The target was antibiotic biosynthesis monooxygenase from Sphingomonadales.

Target sequence: MIIITGSASIAEESMAEALRIGCEHSARSRSEPGCISHNCYIDAEDRNVIRFYEQWQDMAAVQGHFAVPESQQFVGQINALADSPPKIELFRAEALDAPF

Starting minibinder sequence: NNLTKEEKKDIKKMVRTLLDMIEKAKDSPDAFMASAYFIYYWLKNNKDKLEGFAVDEAMKLIEDFLDDMTDKNMKKAVDFLQKVFNEIIEEVDQ

The predicted pose of the binder on its target:
Amino acid sequence: MIIITGSASIAEESMAEALRIGCEHSARSRSEPGCISHNCYIDAEDRNVIRFYEQWQDMAAVQGHFAVPESQQFVGQINALADSPPKIELFRAEALDAPF
Amino acid sequence: NNLTKEEKKDIKKMVRTLLDMIEKAKDSPDAFMASAYFIYYWLKNNKDKLEGFAVDEAMKLIEDFLDDMTDKNMKKAVDFLQKVFNEIIEEVDQ
């Protein structure tokens, strides 16, 4: 399993647009092969930060996701709205049994 | 080329973001892998807007790195990407 985290700092006047674009991107991404989850969030302690949390089956699914033209368009749109370079991180992960 | 002033501004801002991404991730092949995939598809999707730059060679070096993720292949890709991206920024400023 691959976990992707993303974040961007967005000016207050642009946050509504960023959230609309981000939620549509997450909804579209959830229909892609190998997408386990994809969601868009506001940072509870910094309302100028949009965050993404994604789970993908493997790197083949991630490569497919990066190849989608609409995904590339989404990153361009967020980068245009961001006031500093967006961050993206990938983790190789295995789900553990949770006690709850 | 036929790029508008706004298109040139957007390309330059994205290329600066890609340079920052490379600088933060270039310490190991595992750290660079995500950046390599993203940059590859960005180049592919924007190749027609980047005529006059060595986009095909940049994409080839990324492919070589993704096929064999060694420090040597990473350095080749990183060094070439930094060169091409700096050339894009300098030329678009004209």

All structures and effects on binding were computed rather than measured, and may be mistaken.

Round 1 tested S35→A in binder helix 2, where the serine had no persistent contact with the target. Carrying this edit, the binder was predicted to bind like the starting design, which remained the template. A35 also stayed clear of the target, suggesting that the hydroxyl contributed little.

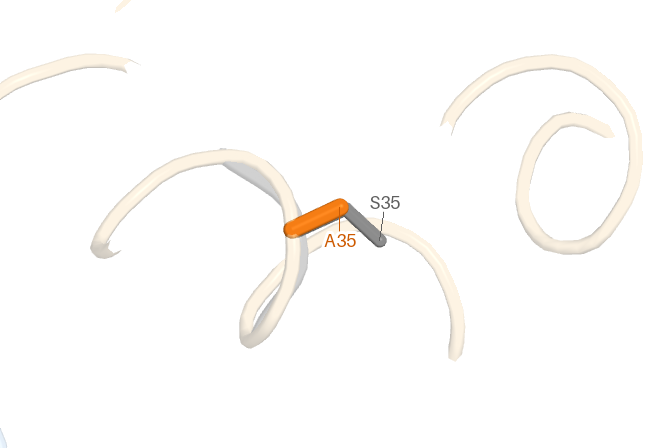
Binder edit S35→A, with the old side chain gray and the new one orange; target residues, blue in close-ups, are too distant to appear here. The close-ups each come from a single predicted structure, whose polar contacts are dashed; the discussion ignores those that don't recur across predictions.

Round 2 introduced A34→M in helix 2, where the alanine lay against target strand residue L90. The prediction for this edit was weaker binding, and the template stood. The variant could not be placed reliably on the target. Methionine may have been too large for a space suited to a methyl group.

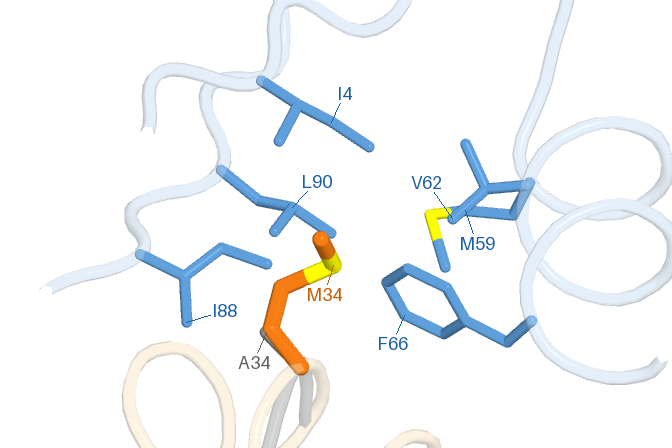
A34→M, overlaid on the earlier design's pose, with target I4, M59, V62, F66, I88 and L90.

Round 3 combined Y37→I in helix 2 with E51→S in a loop. Y37 had rested on target helix residues M59, Q63 and F66, whereas E51 had no regular partner. The variant showed neither gain nor loss in modelled binding and was set aside. I37 retained target Q63 and F66 but lost M59, so a smaller hydrophobic group apparently covered enough of this surface.

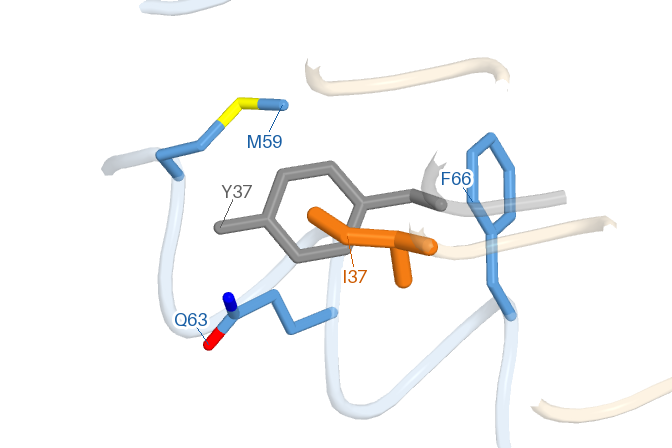
Y37→I beside target M59, Q63 and F66.

Round 4 made the edit N45→P in helix 2, where the asparagine only grazed target Q72. With this edit in place, the binder was predicted to bind much more tightly, and it became the template. P45 remained marginal to Q72, so its own contacts did not explain the gain. In helix 1, binder D10 gained a hydrogen bond from its backbone to target N79 and contact with A80; binder K13 reached target S84, while binder T17 lost its hydrogen bond to N79. Proline restricts the backbone and may have altered how the helices sat on the target.

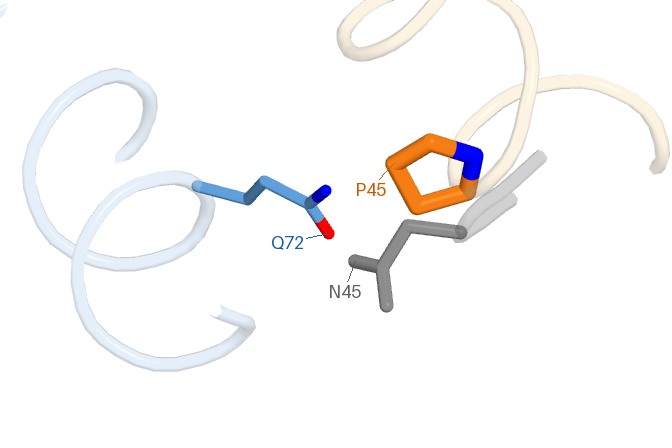
N45→P near target Q72.

Round 5 examined E6→K at a helix 1 position without lasting target contact. Carrying K6, the binder was expected to bind about as well as the template, which was retained. The lysine formed a hydrogen bond to the backbone of target A80. Such a bond may barely repay the cost of immobilizing and desolvating a flexible side chain.

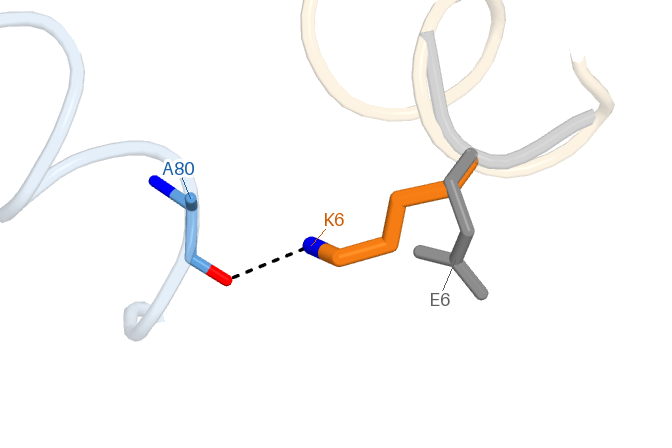
E6→K with target A80.

Round 6 paired R16→L in helix 1 with F38→W in helix 2. R16 had contacted target loop residue P85, and F38 had nestled against target F66, V75 and I88. The computed result was much weaker binding, and neither edit was kept. The binder shifted: L16 left P85, and W38 lost F66 while adding target I78, N79 and P86. The larger ring may have displaced the binder, although the edits were not separated.

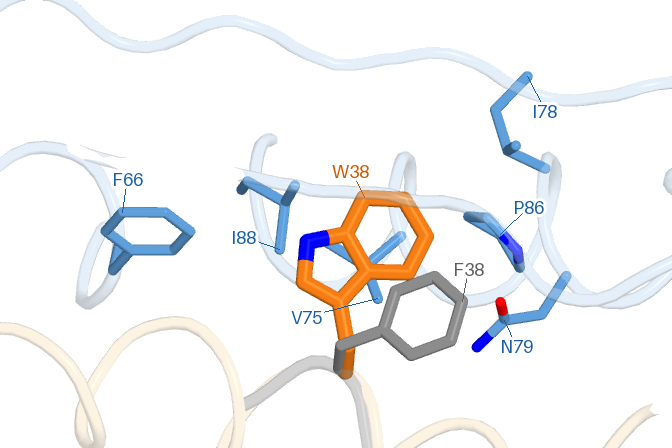
F38→W, with the old binder overlaid on the new pose, among target F66, V75, I78, N79, P86 and I88.

Round 7 changed helix 1 through K13→S and R16→W. K13 had hydrogen-bonded to the backbone of target N79 and A82 and leaned on N79 and S84, while R16 lay on target P85. The variant was dropped, with far poorer predicted binding. No dependable pose emerged. Serine was probably too short to replace the lysine's bonds, but the bulky tryptophan could also have interfered.

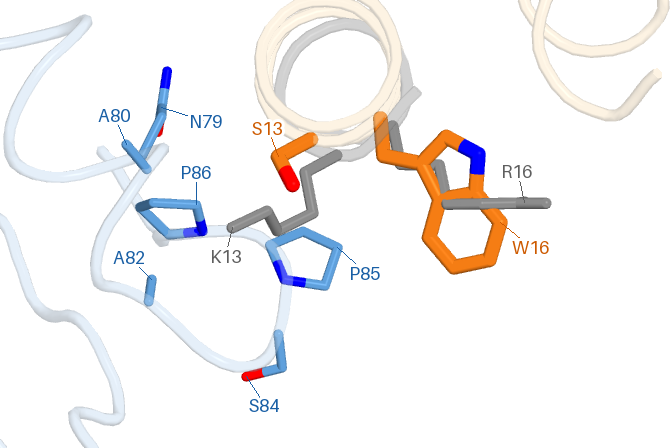
K13→S and R16→W with target N79, A80, A82, S84, P85 and P86.

Round 8 tested M33→V and Y37→M in helix 2. Both original residues had touched target M59, and Y37 also met Q63 and F66. Once these edits were made, modelled binding became much looser, and the template was unchanged. M37 kept the tyrosine's partners, but V33 lost M59, and binder D10 lost its contacts with target N79 and A80. Valine's short reach and low helix propensity offered one explanation, and the missing aromatic ring another.

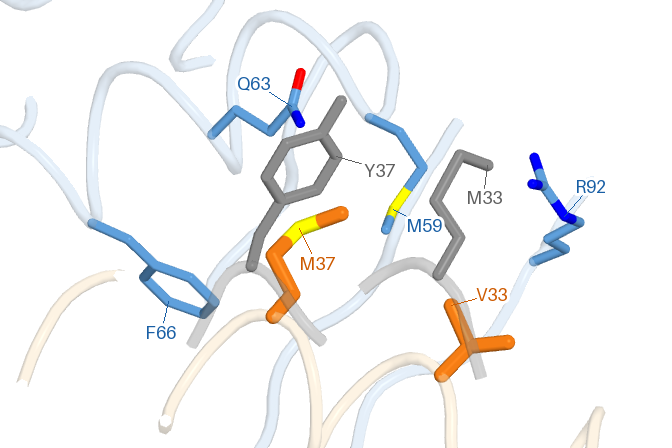
Y37→M and M33→V with target M59, Q63, F66 and R92.

Round 9 combined D10→L with F38→V. D10 had engaged target N79 and A80, and F38 the hydrophobic patch of target F66, V75 and I88. Carrying both edits, the binder was predicted to bind far worse than the template and was discarded. In a shifted pose, L10 only brushed A80 and V38 retained just I88. Valine probably underfilled the patch, though an effect of L10 could not be excluded.

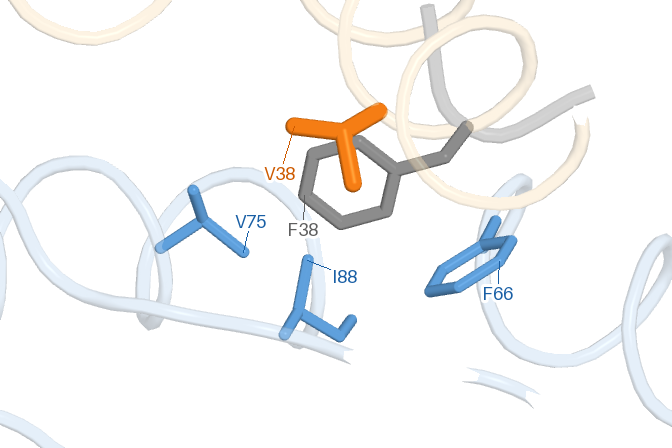
F38→V facing target F66, V75 and I88.

Round 10 introduced M14→E in helix 1, where the methionine rested on target N79, together with F38→I at the same hydrophobic patch. The prediction was a large loss of binding, so the template stood. The binder adopted a different pose, with E14 contacting target M59 and forming a salt bridge to R92, and I38 meeting target V62, F66 and L90. These contacts apparently failed to compensate for the original arrangement.

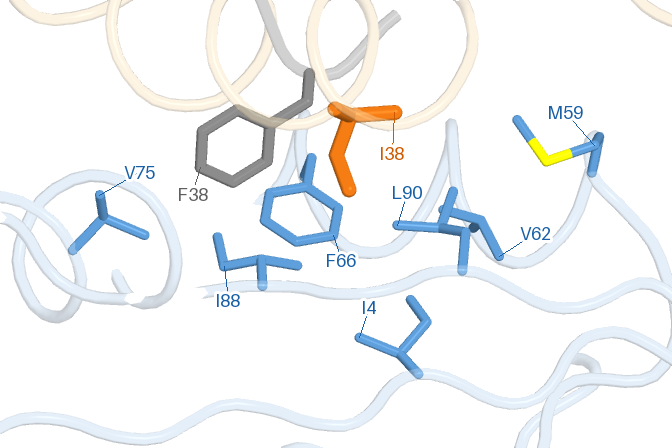
F38→I with target I4, M59, V62, F66, V75, I88 and L90.

Round 11 paired Y37→I with P45→N. Y37 had covered target M59, Q63 and F66, while P45 lightly touched target Q72. The variant bound far worse in the model and was rejected. I37 kept the same partners and N45 skimmed target A67, P69 and Q72, but the helix 1 contacts gained in round 4 disappeared. Because I37 had been tolerated in round 3, removal of the proline was the likelier cause.

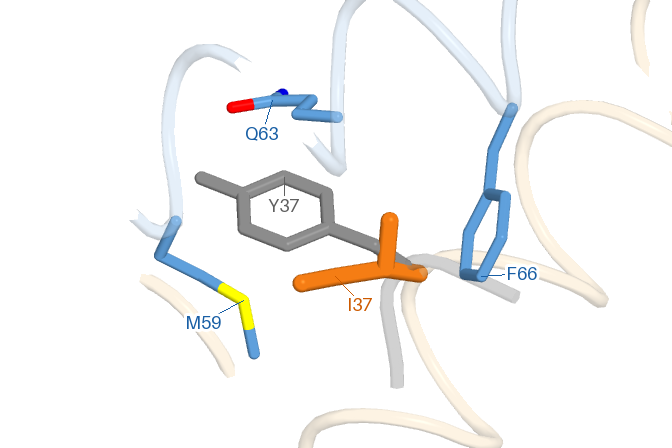
Y37→I against target M59, Q63 and F66.

Round 12 tested K13→L, replacing the lysine that bonded to the backbone of target N79 and A82. With leucine in place, the binder was expected to bind much more loosely, and the edit was not kept. Its position on the target was uncertain. Leucine's side chain cannot donate hydrogen bonds, which suggested that the lysine's amino group mattered where the target helix gave way to a loop.

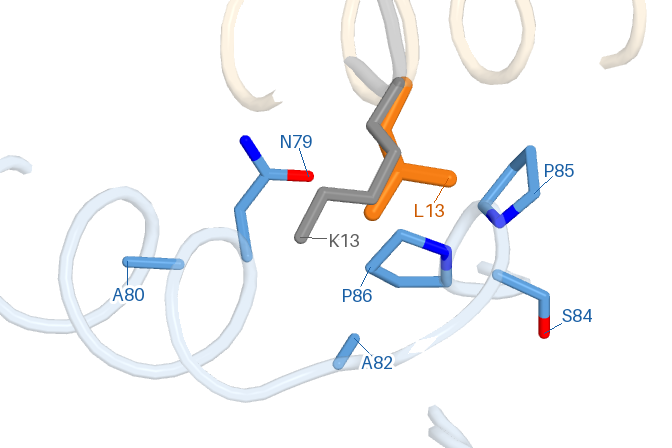
K13→L, overlaid on the earlier design's pose, with target N79, A80, A82, S84, P85 and P86.

Round 13 combined M33→F and F38→I, at positions that had contacted target M59 and the F66, V75 and I88 patch, respectively. Carrying this pair, the binder had far weaker computed binding than the template, which stayed in place. No reliable pose was available to explain the result. It was consistent with a need for F38, although F33 may also have fitted poorly.

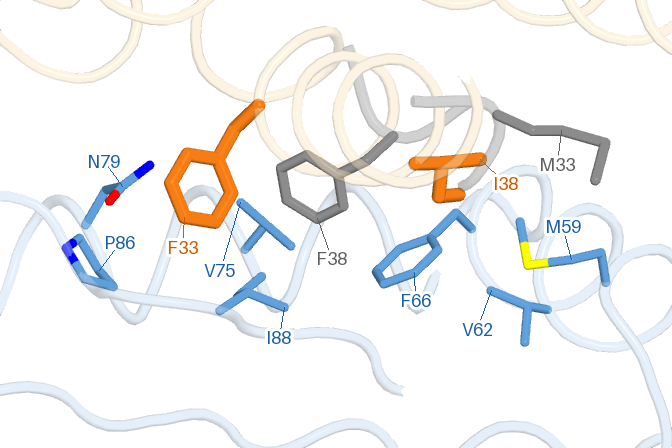
F38→I and M33→F with target M59, V62, F66, V75, N79, P86 and I88.

Round 14 examined D10→N, where the aspartate touched target A80 and bonded through its own backbone to target N79. The prediction showed no appreciable difference, and the template kept D10. N10 reproduced both interactions, suggesting that the negative charge was dispensable, as would suit a bond made by the main chain.

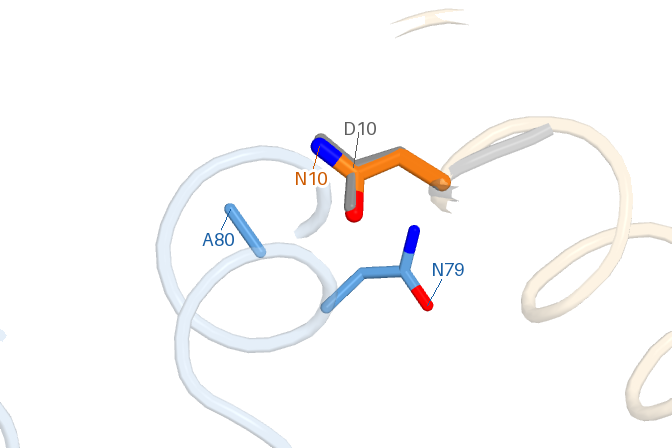
D10→N beside target N79 and A80.

Round 15 paired R16→L with M33→E, replacing residues that lay against target P85 and M59, respectively. The variant had better predicted binding and was kept as the new template. L16 stayed on P85, while E33 preserved the M59 contact and added a salt bridge to target strand residue R92. That charge pairing was a plausible source of the gain, but leucine also suits a proline ring, and neither edit was tested alone. The tolerance of L16 here pointed toward W38 as the main liability in round 6.

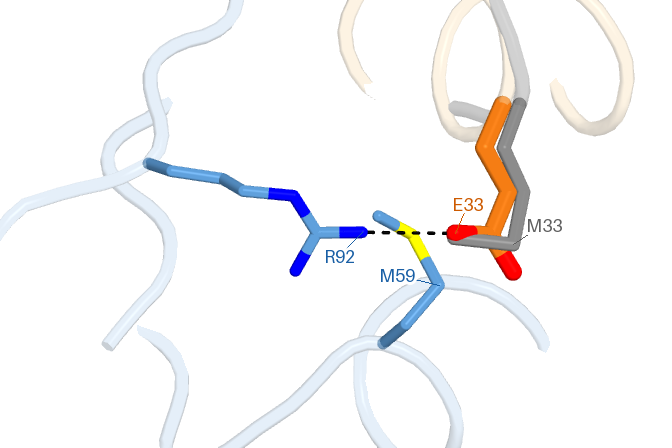
M33→E with target M59 and R92.

Round 16 introduced K13→V. In this template, the lysine bonded to the backbone of target N79, A80 and A82 and lay along N79 and S84. Once valine was substituted, predicted binding weakened greatly, and K13 was retained. V13 touched target N79 and P85 but made no hydrogen bonds. As with leucine, nonpolar contact seemed unable to replace them.

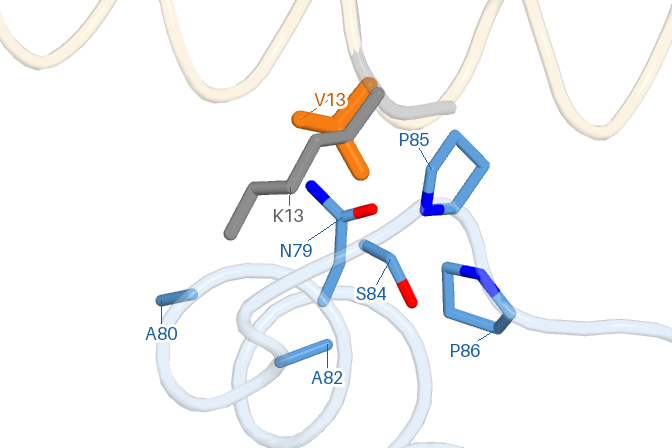
K13→V with target N79, A80, A82, S84, P85 and P86.

Round 17 tested Y41→W in helix 2, where the tyrosine sat on target helix residues F66 and A67. Carrying W41, the binder was modelled to bind much like the template, and the edit was not taken forward. Tryptophan met the same residues, so this site appeared to accommodate a larger ring without benefiting from it.

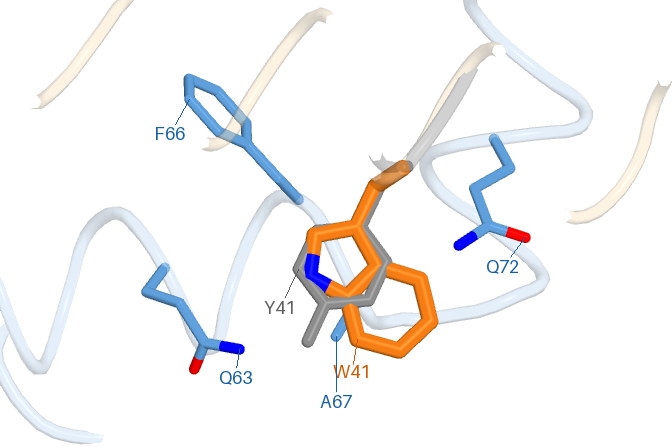
Y41→W near target Q63, F66, A67 and Q72.

Round 18 combined E33→K with A34→M. E33 had contacted target M59 and paired with R92, while A34 fitted against target M59 and L90. The computed outcome was far weaker binding, leaving the template unchanged. The binder moved to a different pose, in which K33 merely skirted target I88 and E89, and M34 lay on target V75, P86 and I88. Repulsion from R92 and crowding at binder position 34, as suspected in round 2, could both have contributed.

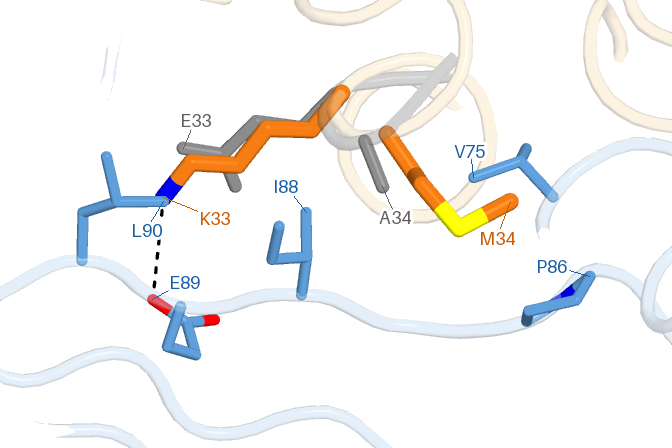
A34→M and E33→K, with the old binder overlaid on the new pose, among target V75, P86, I88, E89 and L90.

The best design overall was the round 15 variant, which carried R16→L, M33→E and N45→P. It was predicted to bind far better than the starting design, and its interface was modelled with confidence.

Final sequence: NNLTKEEKKDIKKMVLTLLDMIEKAKDSPDAFEASAYFIYYWLKPNKDKLEGFAVDEAMKLIEDFLDDMTDKNMKKAVDFLQKVFNEIIEEVDQ

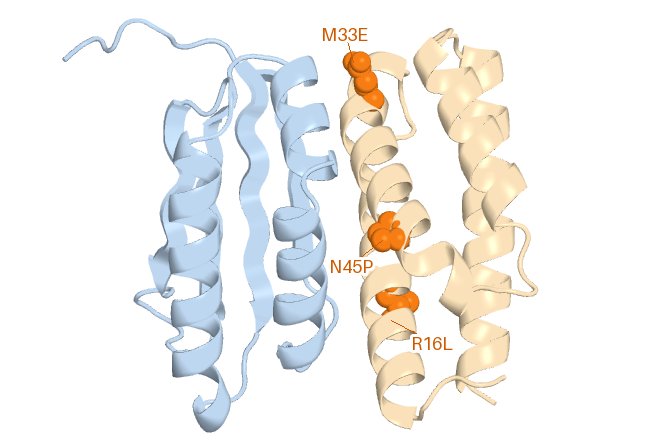
The whole final complex, with the target pale blue, the binder pale orange and the side chains that differ from the start as orange spheres.

Taken together, the predictions favored a binder with a polar anchor on helix 1 and a closely fitted hydrophobic face on helix 2. On helix 1, K13 supplied a long hydrogen-bond donor to the backbone of target N79, A80 and A82, and nonpolar replacements were strongly disfavored. Position 10 accepted aspartate or asparagine. In the final model, binder M14, L16 and M21 covered target V75, P85 and I88, respectively, binder T17 bonded to the backbone of target P86, and binder K24 paired with target E89 despite lying near target K87. These supporting residues were not tested individually.

On helix 2, the predictions favored a small residue at 34 against target M59 and L90, glutamate at 33 opposite target R92, and phenylalanine at 38 on target F66, V75 and I88, although the evidence for positions 33 and 38 came only from paired edits. Binder positions 37 and 41 covered the target helix around F66 with more latitude, tolerating isoleucine and tryptophan, respectively. Proline at 45 was strongly preferred over asparagine despite minimal direct contact. The changes to avoid were removing K13 or P45, enlarging A34, making F38 larger or smaller, and probably placing a positive charge opposite target R92.